# Single-residue changes in a minibinder against an Rrf2 family transcriptional regulator

## Sequences and site

Target, an Rrf2 family transcriptional regulator from Enterobacteriaceae: MMKDNSGSQRASVAVMVMIKFVKQYTGKPISLRQLSKETVSLSYLEQIFRYLRESSLVKATRGPGGGYIPTKENYSVGDIVRAMKCSGLYTQHVILAALDNISLTSLQEDTNYQLSAIE

Starting binder, 90 residues: MTEKEVYELAVDIADAYIEIIKKGKPSKKGKKALKKFKSLSKKELKEVYDEGWKMMEEFILKGKEPGSKEYNKVLKLFVKFFIMAAELLQ

Here is the predicted structure of the unmutated complex.
């Protein structure tokens, strides 16, 4: 039985991690040990990257100097959230479709937020 | 917390997120918002996180202008808020 409020927290952490992952990527694989210096524990990254790999959002490279490389030039928030297999988010395709319109790079843009947009 | 209080906190935290990404540290206003956010107990943070998530779901489901620039601004607000909240809750 999967009831897991931590799943939505995992999705949020995964978005943060992927932002830093793509920012660090220069064409050479990134190890989870290196990524953990700016994000979360190595064991948590291993969990997140297992989901990302299973969804083909990253590709593992093996051996010394191995790590992960991105499989796409641009990711949406929806890509990442969908990959995390959260129970609530996993079953709500309308939510994922909306998040598919939000690219990771657009999250770095300043915006004027208006309360009326939520009413 | 009320819906308005959650929204106002989300705006302040989203601004702080951008300041940290672009400048490496928050502004004075951003630091104050993060300090207020960090002063919440884990129970209070979870309540704020859950209410924010509910608000985002309701916003999406009401769907006034899906895909528009203004609609996407609100989605980005919530996403930035959740990223910062998740980082603080680690």

The site is largely helical. Binder helix 1 lies along the target's C-terminal stretch, from Gln108 to Ile118. Helix 3 meets target Ser8, Gln9 and Ser12 and a nonpolar patch around Ile95, while helix 4 runs from target Ile102 and Leu107 to Val15 and Met16.

All structures and effects on binding come from computational prediction, and none is measured. Each variant is built on and compared with the incumbent, the best design up to that point, which is initially the starting binder.

## K80S

Under the K80S variant, interaction with the target is predicted to be essentially unaffected. Lys80 in binder helix 4 rests against target Leu107 and hydrogen-bonds to Tyr113 and the Glu109 backbone. The short serine only grazes this region. The binder shifts, and its Lys76 trades a salt bridge with target Glu109 for one with Asp110, which may compensate. The change is not kept.

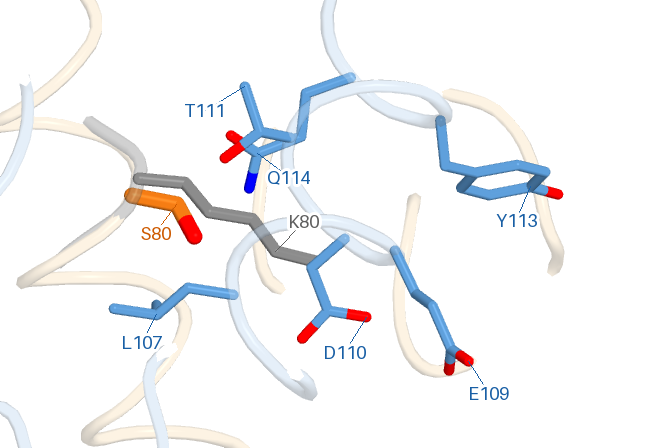
K80S near target Leu107, Glu109 and Tyr113, with the old side chain gray, the new one orange and target residues blue. These views use one predicted model apiece and draw its polar contacts as dashes; only those that persist from model to model count as bonds in the text.

## Q90E

For predicted binding to the target, Q90E is neutral. The binder's C-terminal Gln90 only brushes target Gln9 and Val40. The similarly sized glutamate settles against Val40, and binder Ala86 reaches target Val13, but the new charge finds no salt-bridge partner. The incumbent stands.

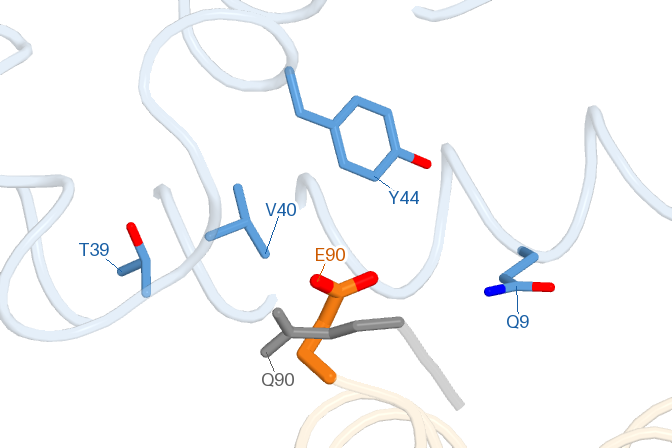
Q90E with target Gln9, Thr39, Val40 and Tyr44.

## F59V

Predicted affinity after F59V is sharply reduced. Phe59 in binder helix 3 has only marginal contact with target Ala117, and valine has no persistent contact. Yet the binder moves, and its Glu57, Ile60 and Asn72 lose target Ile95, Ala98 and Ile102, respectively. The ring may support the binder's own helix packing, a role that a small, branched side chain would fill poorly. Phe59 stays.

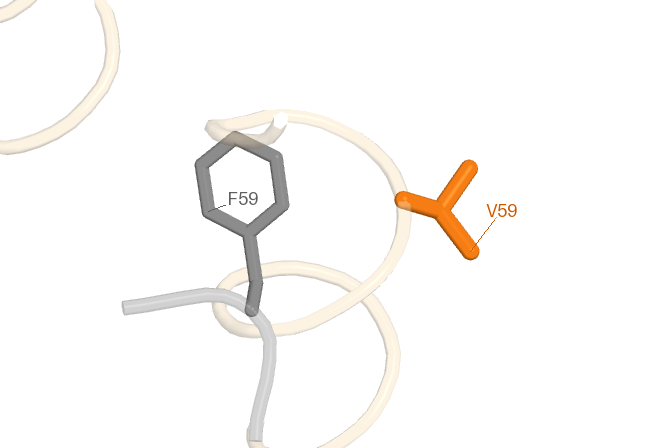
F59V, with the old binder laid onto the new pose and no target residue close enough to draw.

## F78G

In the model, the F78G variant seems to bind less strongly than the incumbent. Phe78 in binder helix 4 lies against target Ile118. Glycine removes that nonpolar contact and probably loosens the helix. The binder again shifts and gives up contacts with target Ile95, Ala98 and Ile102, so Phe78 is retained.

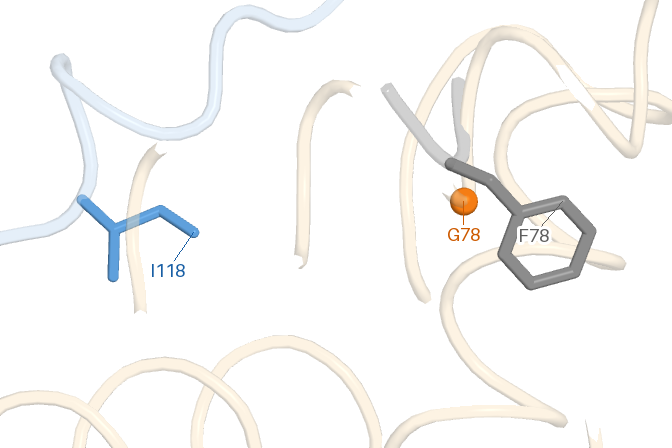
F78G with target Ile118.

## E70D

With E70D, interaction with the target is expected to be about the same. Neither acidic side chain at this helix 4 position makes lasting contact with the target. The pose adjusts, with binder Lys76 and Lys80 losing their bonds to target Glu109 while binder Tyr49 and Asp50 gain contact with Ser12 and Asn5. These effects may cancel, and the incumbent stands.

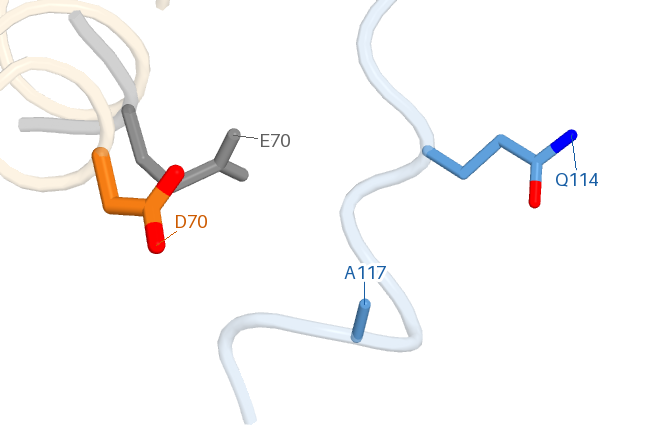
E70D with target Gln114 and Ala117.

## L75F

L75F is predicted to be strongly detrimental to binding. Leu75 in binder helix 4 fits against target Ala98 and Ile102. With phenylalanine, the model cannot place the binder reliably, so the new contacts are unknown. A plausible explanation is that the larger, rigid ring does not fit the space that suits leucine. The change is dropped.

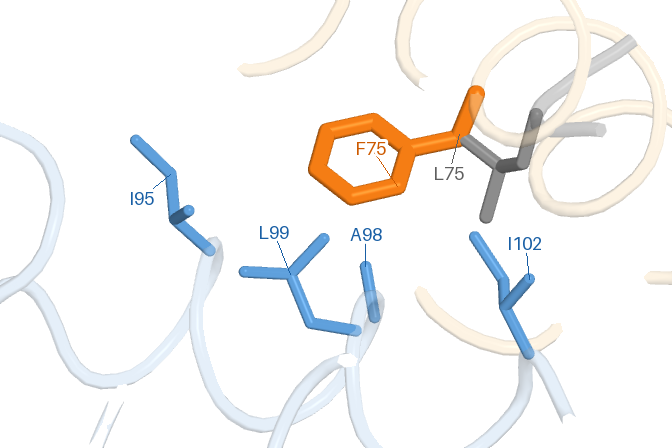
L75F with target Ile95, Ala98, Leu99 and Ile102.

## E87M

Computed affinity after E87M is improved. Glu87, late in binder helix 4, makes only glancing contact with target Lys20. Methionine instead nestles against target Val13, Met16 and Val40, a nonpolar surface that probably suits a flexible hydrophobic chain better than a carboxylate. Binder Leu61 also gains target Val94, although Ala86 leaves Ser12. This variant becomes the incumbent.

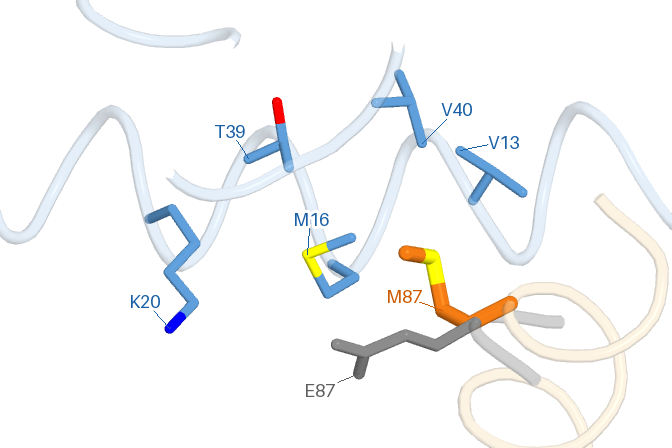
E87M with target Val13, Met16, Lys20, Thr39 and Val40.

## L89E

The L89E variant is expected to bind less strongly than the incumbent. Binder Leu89, at the end of helix 4, lightly touches target Gln9. Glutamate forms a hydrogen bond to that residue, but binder Tyr49 loses its bonds to the backbone of target Ser8 and Gln9. The new bond apparently does not repay the disturbance or the loss of a nonpolar side chain. Leucine stays.

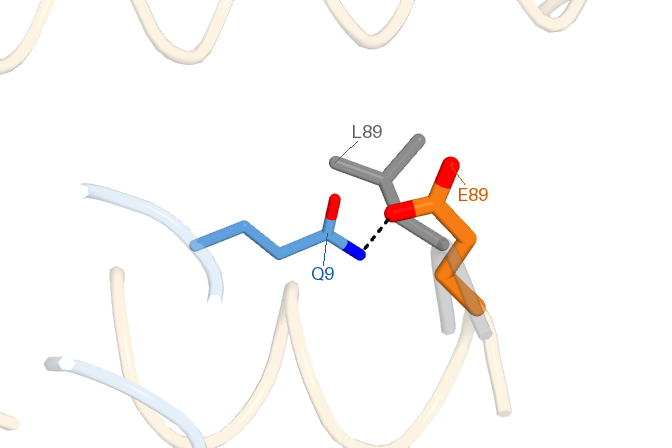
L89E with target Gln9.

## I21Q

Under the I21Q variant, the predicted interaction is favoured. Ile21 in binder helix 1 sits against target Gln108, whereas glutamine only skims Gln108 and Lys20. The additions lie elsewhere: binder Asp15 hydrogen-bonds to the backbone of target Asn112, Ile18 meets Thr111, and Lys73 meets Asp110. A polar residue at this polar edge may let the target loop settle closer. The incumbent becomes E87M+I21Q.

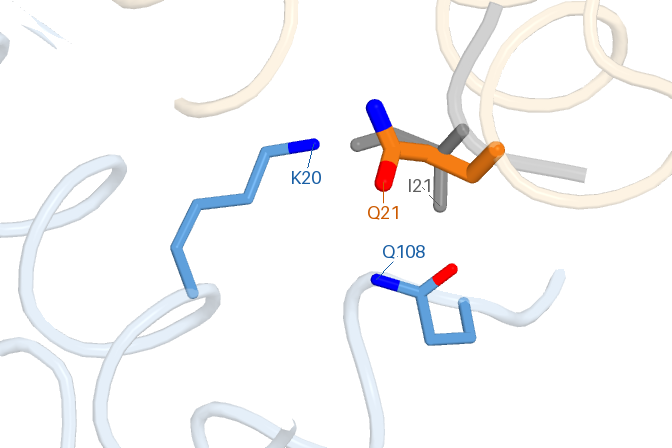
I21Q with target Lys20 and Gln108.

## N72V

For modelled binding, N72V is detrimental. Asn72 in binder helix 4 leans on target Ile102, while valine, although more hydrophobic, makes only faint contact with Ile102 and Asn101. The contacts with target Asp110, Thr111 and Asn112 that came with I21Q also disappear. Valine's branched shape may fit poorly here, and Asn72 is retained.

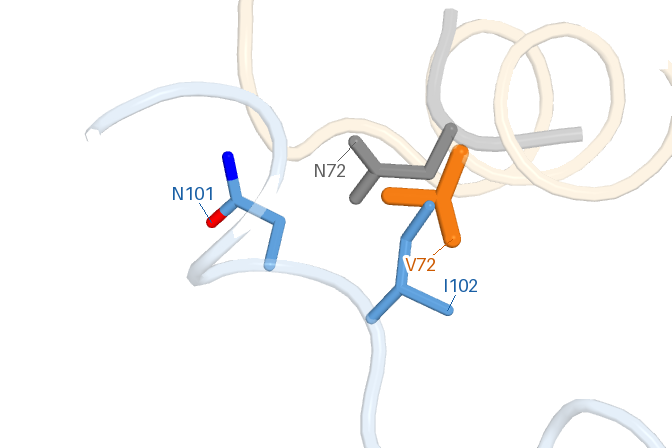
N72V with target Asn101 and Ile102.

## Y7E

Predicted affinity after Y7E is greatly reduced. Tyr7 in binder helix 1 lays its ring against target Leu115 and Ile118, and glutamate keeps neither contact. The binder shifts, with its Val11 and Ala14 leaving target Tyr113 and its Asp15 losing the bond to Asn112. The ring appears to anchor helix 1 on a surface ill suited to a charged group. Tyr7 stays.

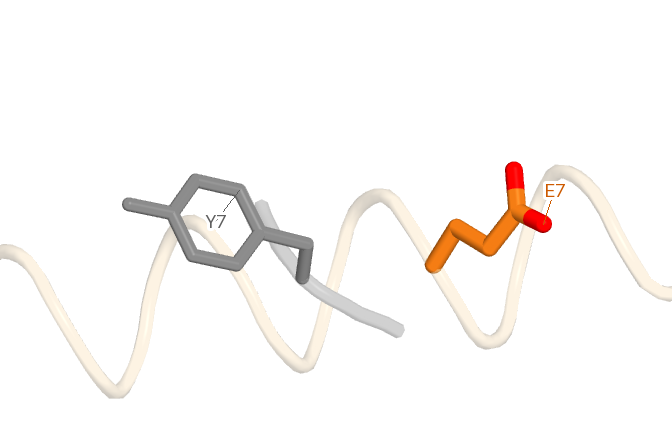
Y7E, with the old binder laid onto the new pose and no target residue near enough to show.

## K4R

The K4R variant appears, by prediction, to bind about as strongly as the incumbent. Lys4, early in binder helix 1, has no stable contact with the target. Arginine reaches target Leu115 and forms a salt bridge with the terminal Glu119. An ion pair at a chain end may be too exposed and mobile to add much. The change is not carried forward.

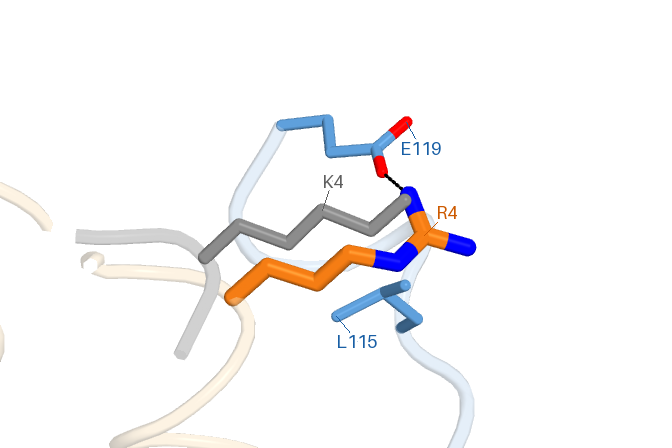
K4R with target Leu115 and Glu119.

## Y49F

With Y49F, interaction with the target is predicted to be favoured. Tyr49 in binder helix 3 lies against target Ser8 and Gln9, hydrogen-bonding to their backbone and to Ser12. Phenylalanine gives up those bonds and rests against all three residues. The ring's fit therefore seems to matter more than the hydroxyl, whose bonds may not offset the cost of shedding water. The incumbent becomes E87M+I21Q+Y49F.

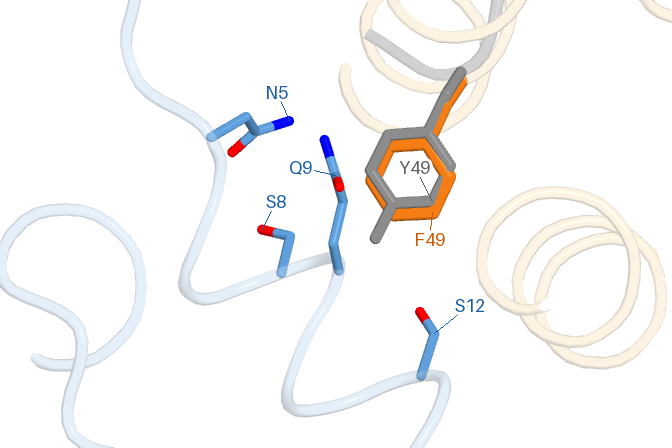
Y49F with target Asn5, Ser8, Gln9 and Ser12.

## L88K

L88K is computed to be detrimental to binding. Neither leucine nor lysine at this helix 4 position holds a contact with the target. Even so, target Tyr113 loses its packing with binder Val11 and Ala14 and its hydrogen bond with Lys80. The effect looks indirect, perhaps because Leu88 helps hold the binder's helices together. The change is dropped.

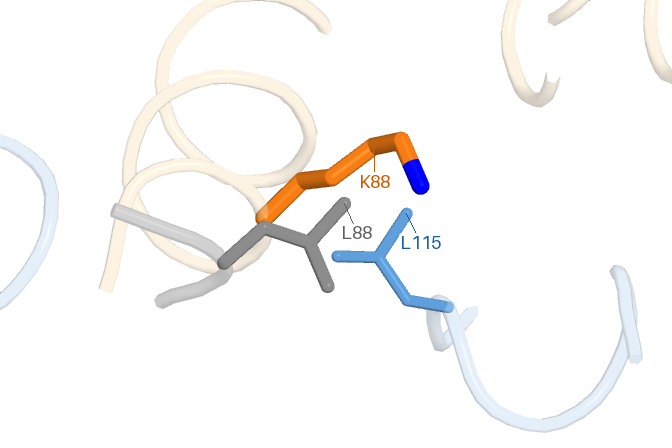
L88K with target Leu115.

## E3K

Expected affinity after E3K is essentially unchanged. Position 3 lies at the start of binder helix 1, and neither glutamate nor lysine engages the target steadily. Binder Glu8 loses contact with target Leu115, apparently at little cost. Either charge seems acceptable here, and the incumbent stands.

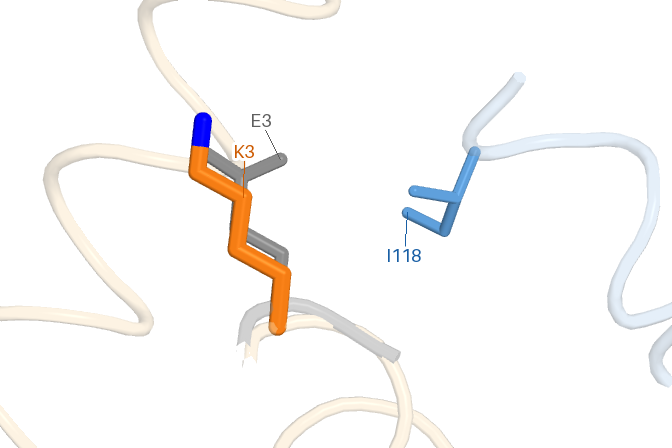
E3K with target Ile118.

## M84L

The M84L variant is predicted to bind far less strongly than the incumbent. Met84 in binder helix 4 makes no sustained target contact, and leucine just brushes target Leu115 and Ile118. Meanwhile binder Glu8 loses Leu115, Ile18 loses Gln108, and Lys76 loses its salt bridge with Glu109. Branching may disturb the packing that presents helices 1 and 4, though the contacts alone do not explain so large an effect. Met84 stays.

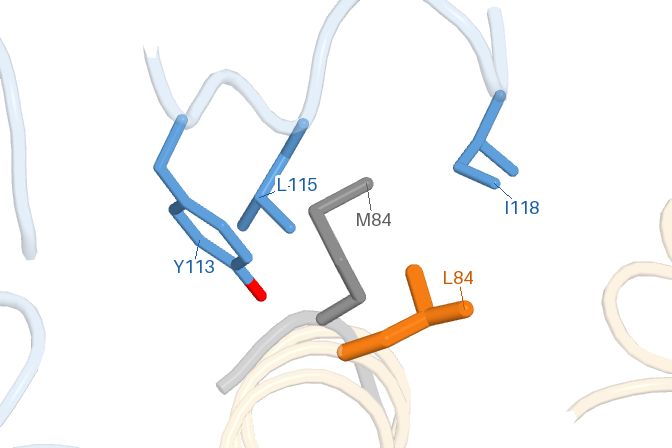
M84L with target Tyr113, Leu115 and Ile118.

## E57M

Under the E57M variant, the modelled interaction is strongly disfavoured. Glu57 in binder helix 3 rests on target Ile95. Methionine keeps that contact and extends to target Leu89 and Tyr90, while binder Leu61 loses Val94 and Glu8 loses Leu115. The broader nonpolar contact might be expected to help, and the size of the penalty is not evident from these contacts. Glu57 is retained.

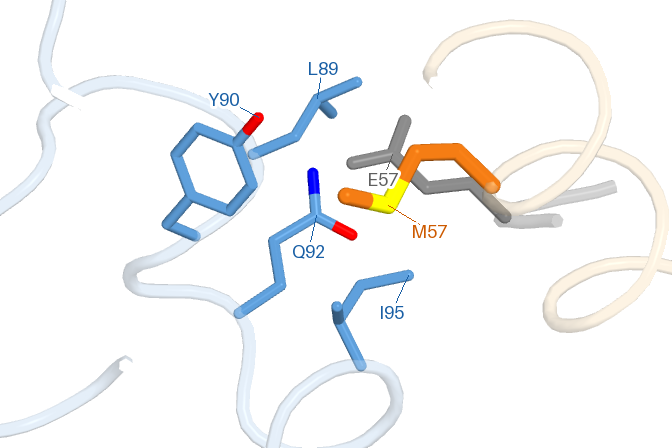
E57M with target Leu89, Tyr90, Gln92 and Ile95.

## E3F

For predicted binding, E3F is detrimental. Binder Glu3 has no steady partner on the target, whereas phenylalanine reaches target Ile118, so the contacts do not account for the decline. Since lysine is tolerated here, this helix end may simply prefer a polar residue to a bulky hydrophobic one. The change is not kept.

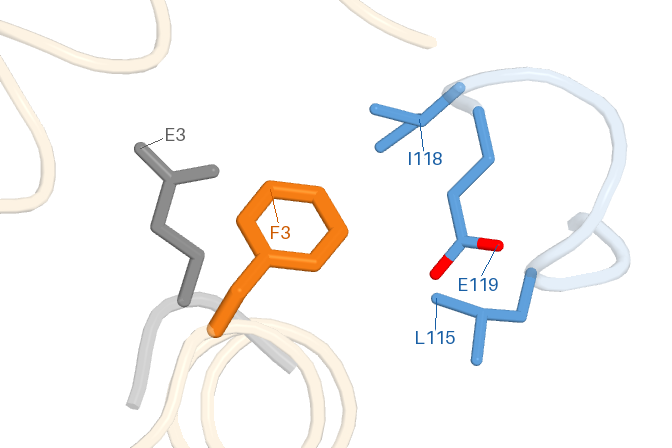
E3F with target Leu115, Ile118 and Glu119.

## Final design

The best design overall is E87M+I21Q+Y49F. It is predicted to bind far better than the starting binder, and its interface is modelled with confidence.

Final sequence: MTEKEVYELAVDIADAYIEIQKKGKPSKKGKKALKKFKSLSKKELKEVFDEGWKMMEEFILKGKEPGSKEYNKVLKLFVKFFIMAAMLLQ

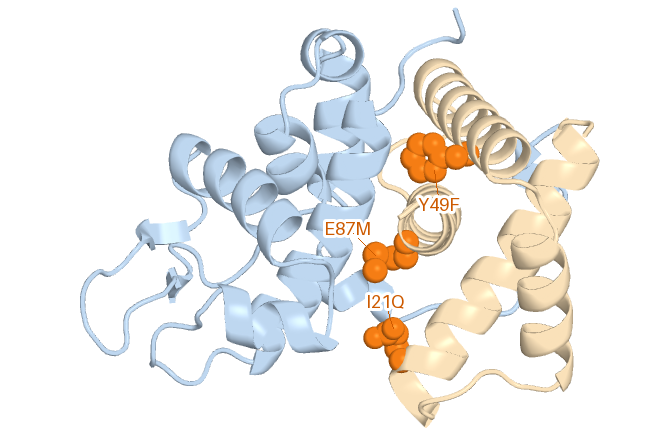
The final complex, with the target pale blue, the binder pale orange and the side chains that differ from the start as orange spheres.

## What the target wants from a binder

The predictions favour well-fitted side chains on several nonpolar patches. Binder Tyr7 supplies an aromatic ring for target Leu115 and Ile118, while Val11, Ala14 and Leu77 meet Tyr113. Binder Ile60, Leu61 and Leu75 provide aliphatic cover for the surface from target Val94 to Ile102, with Asn72 alongside. Binder Ile83 and Met87 cover the region around target Met16, where methionine is preferred to glutamate at position 87.

Against target Ser8, Gln9 and Ser12, the predictions favour a ring without a hydroxyl at binder position 49. Near target Gln108, they favour polar glutamine over isoleucine at position 21. They also favour keeping binder Phe59, Phe78, Met84 and Leu88, which probably support the binder's shape despite little or no direct contact in the final design.

Changes to avoid, on these predictions, are phenylalanine at binder position 3 or 75, valine at 72, methionine at 57, glutamate at 7 or 89, and lysine at 88. Positions 4, 70, 80 and 90 tolerate the polar replacements tried, without gain. An added salt bridge, hydrogen bond or nonpolar contact does not by itself improve predicted binding, so each change is best judged by its effect on the whole interface.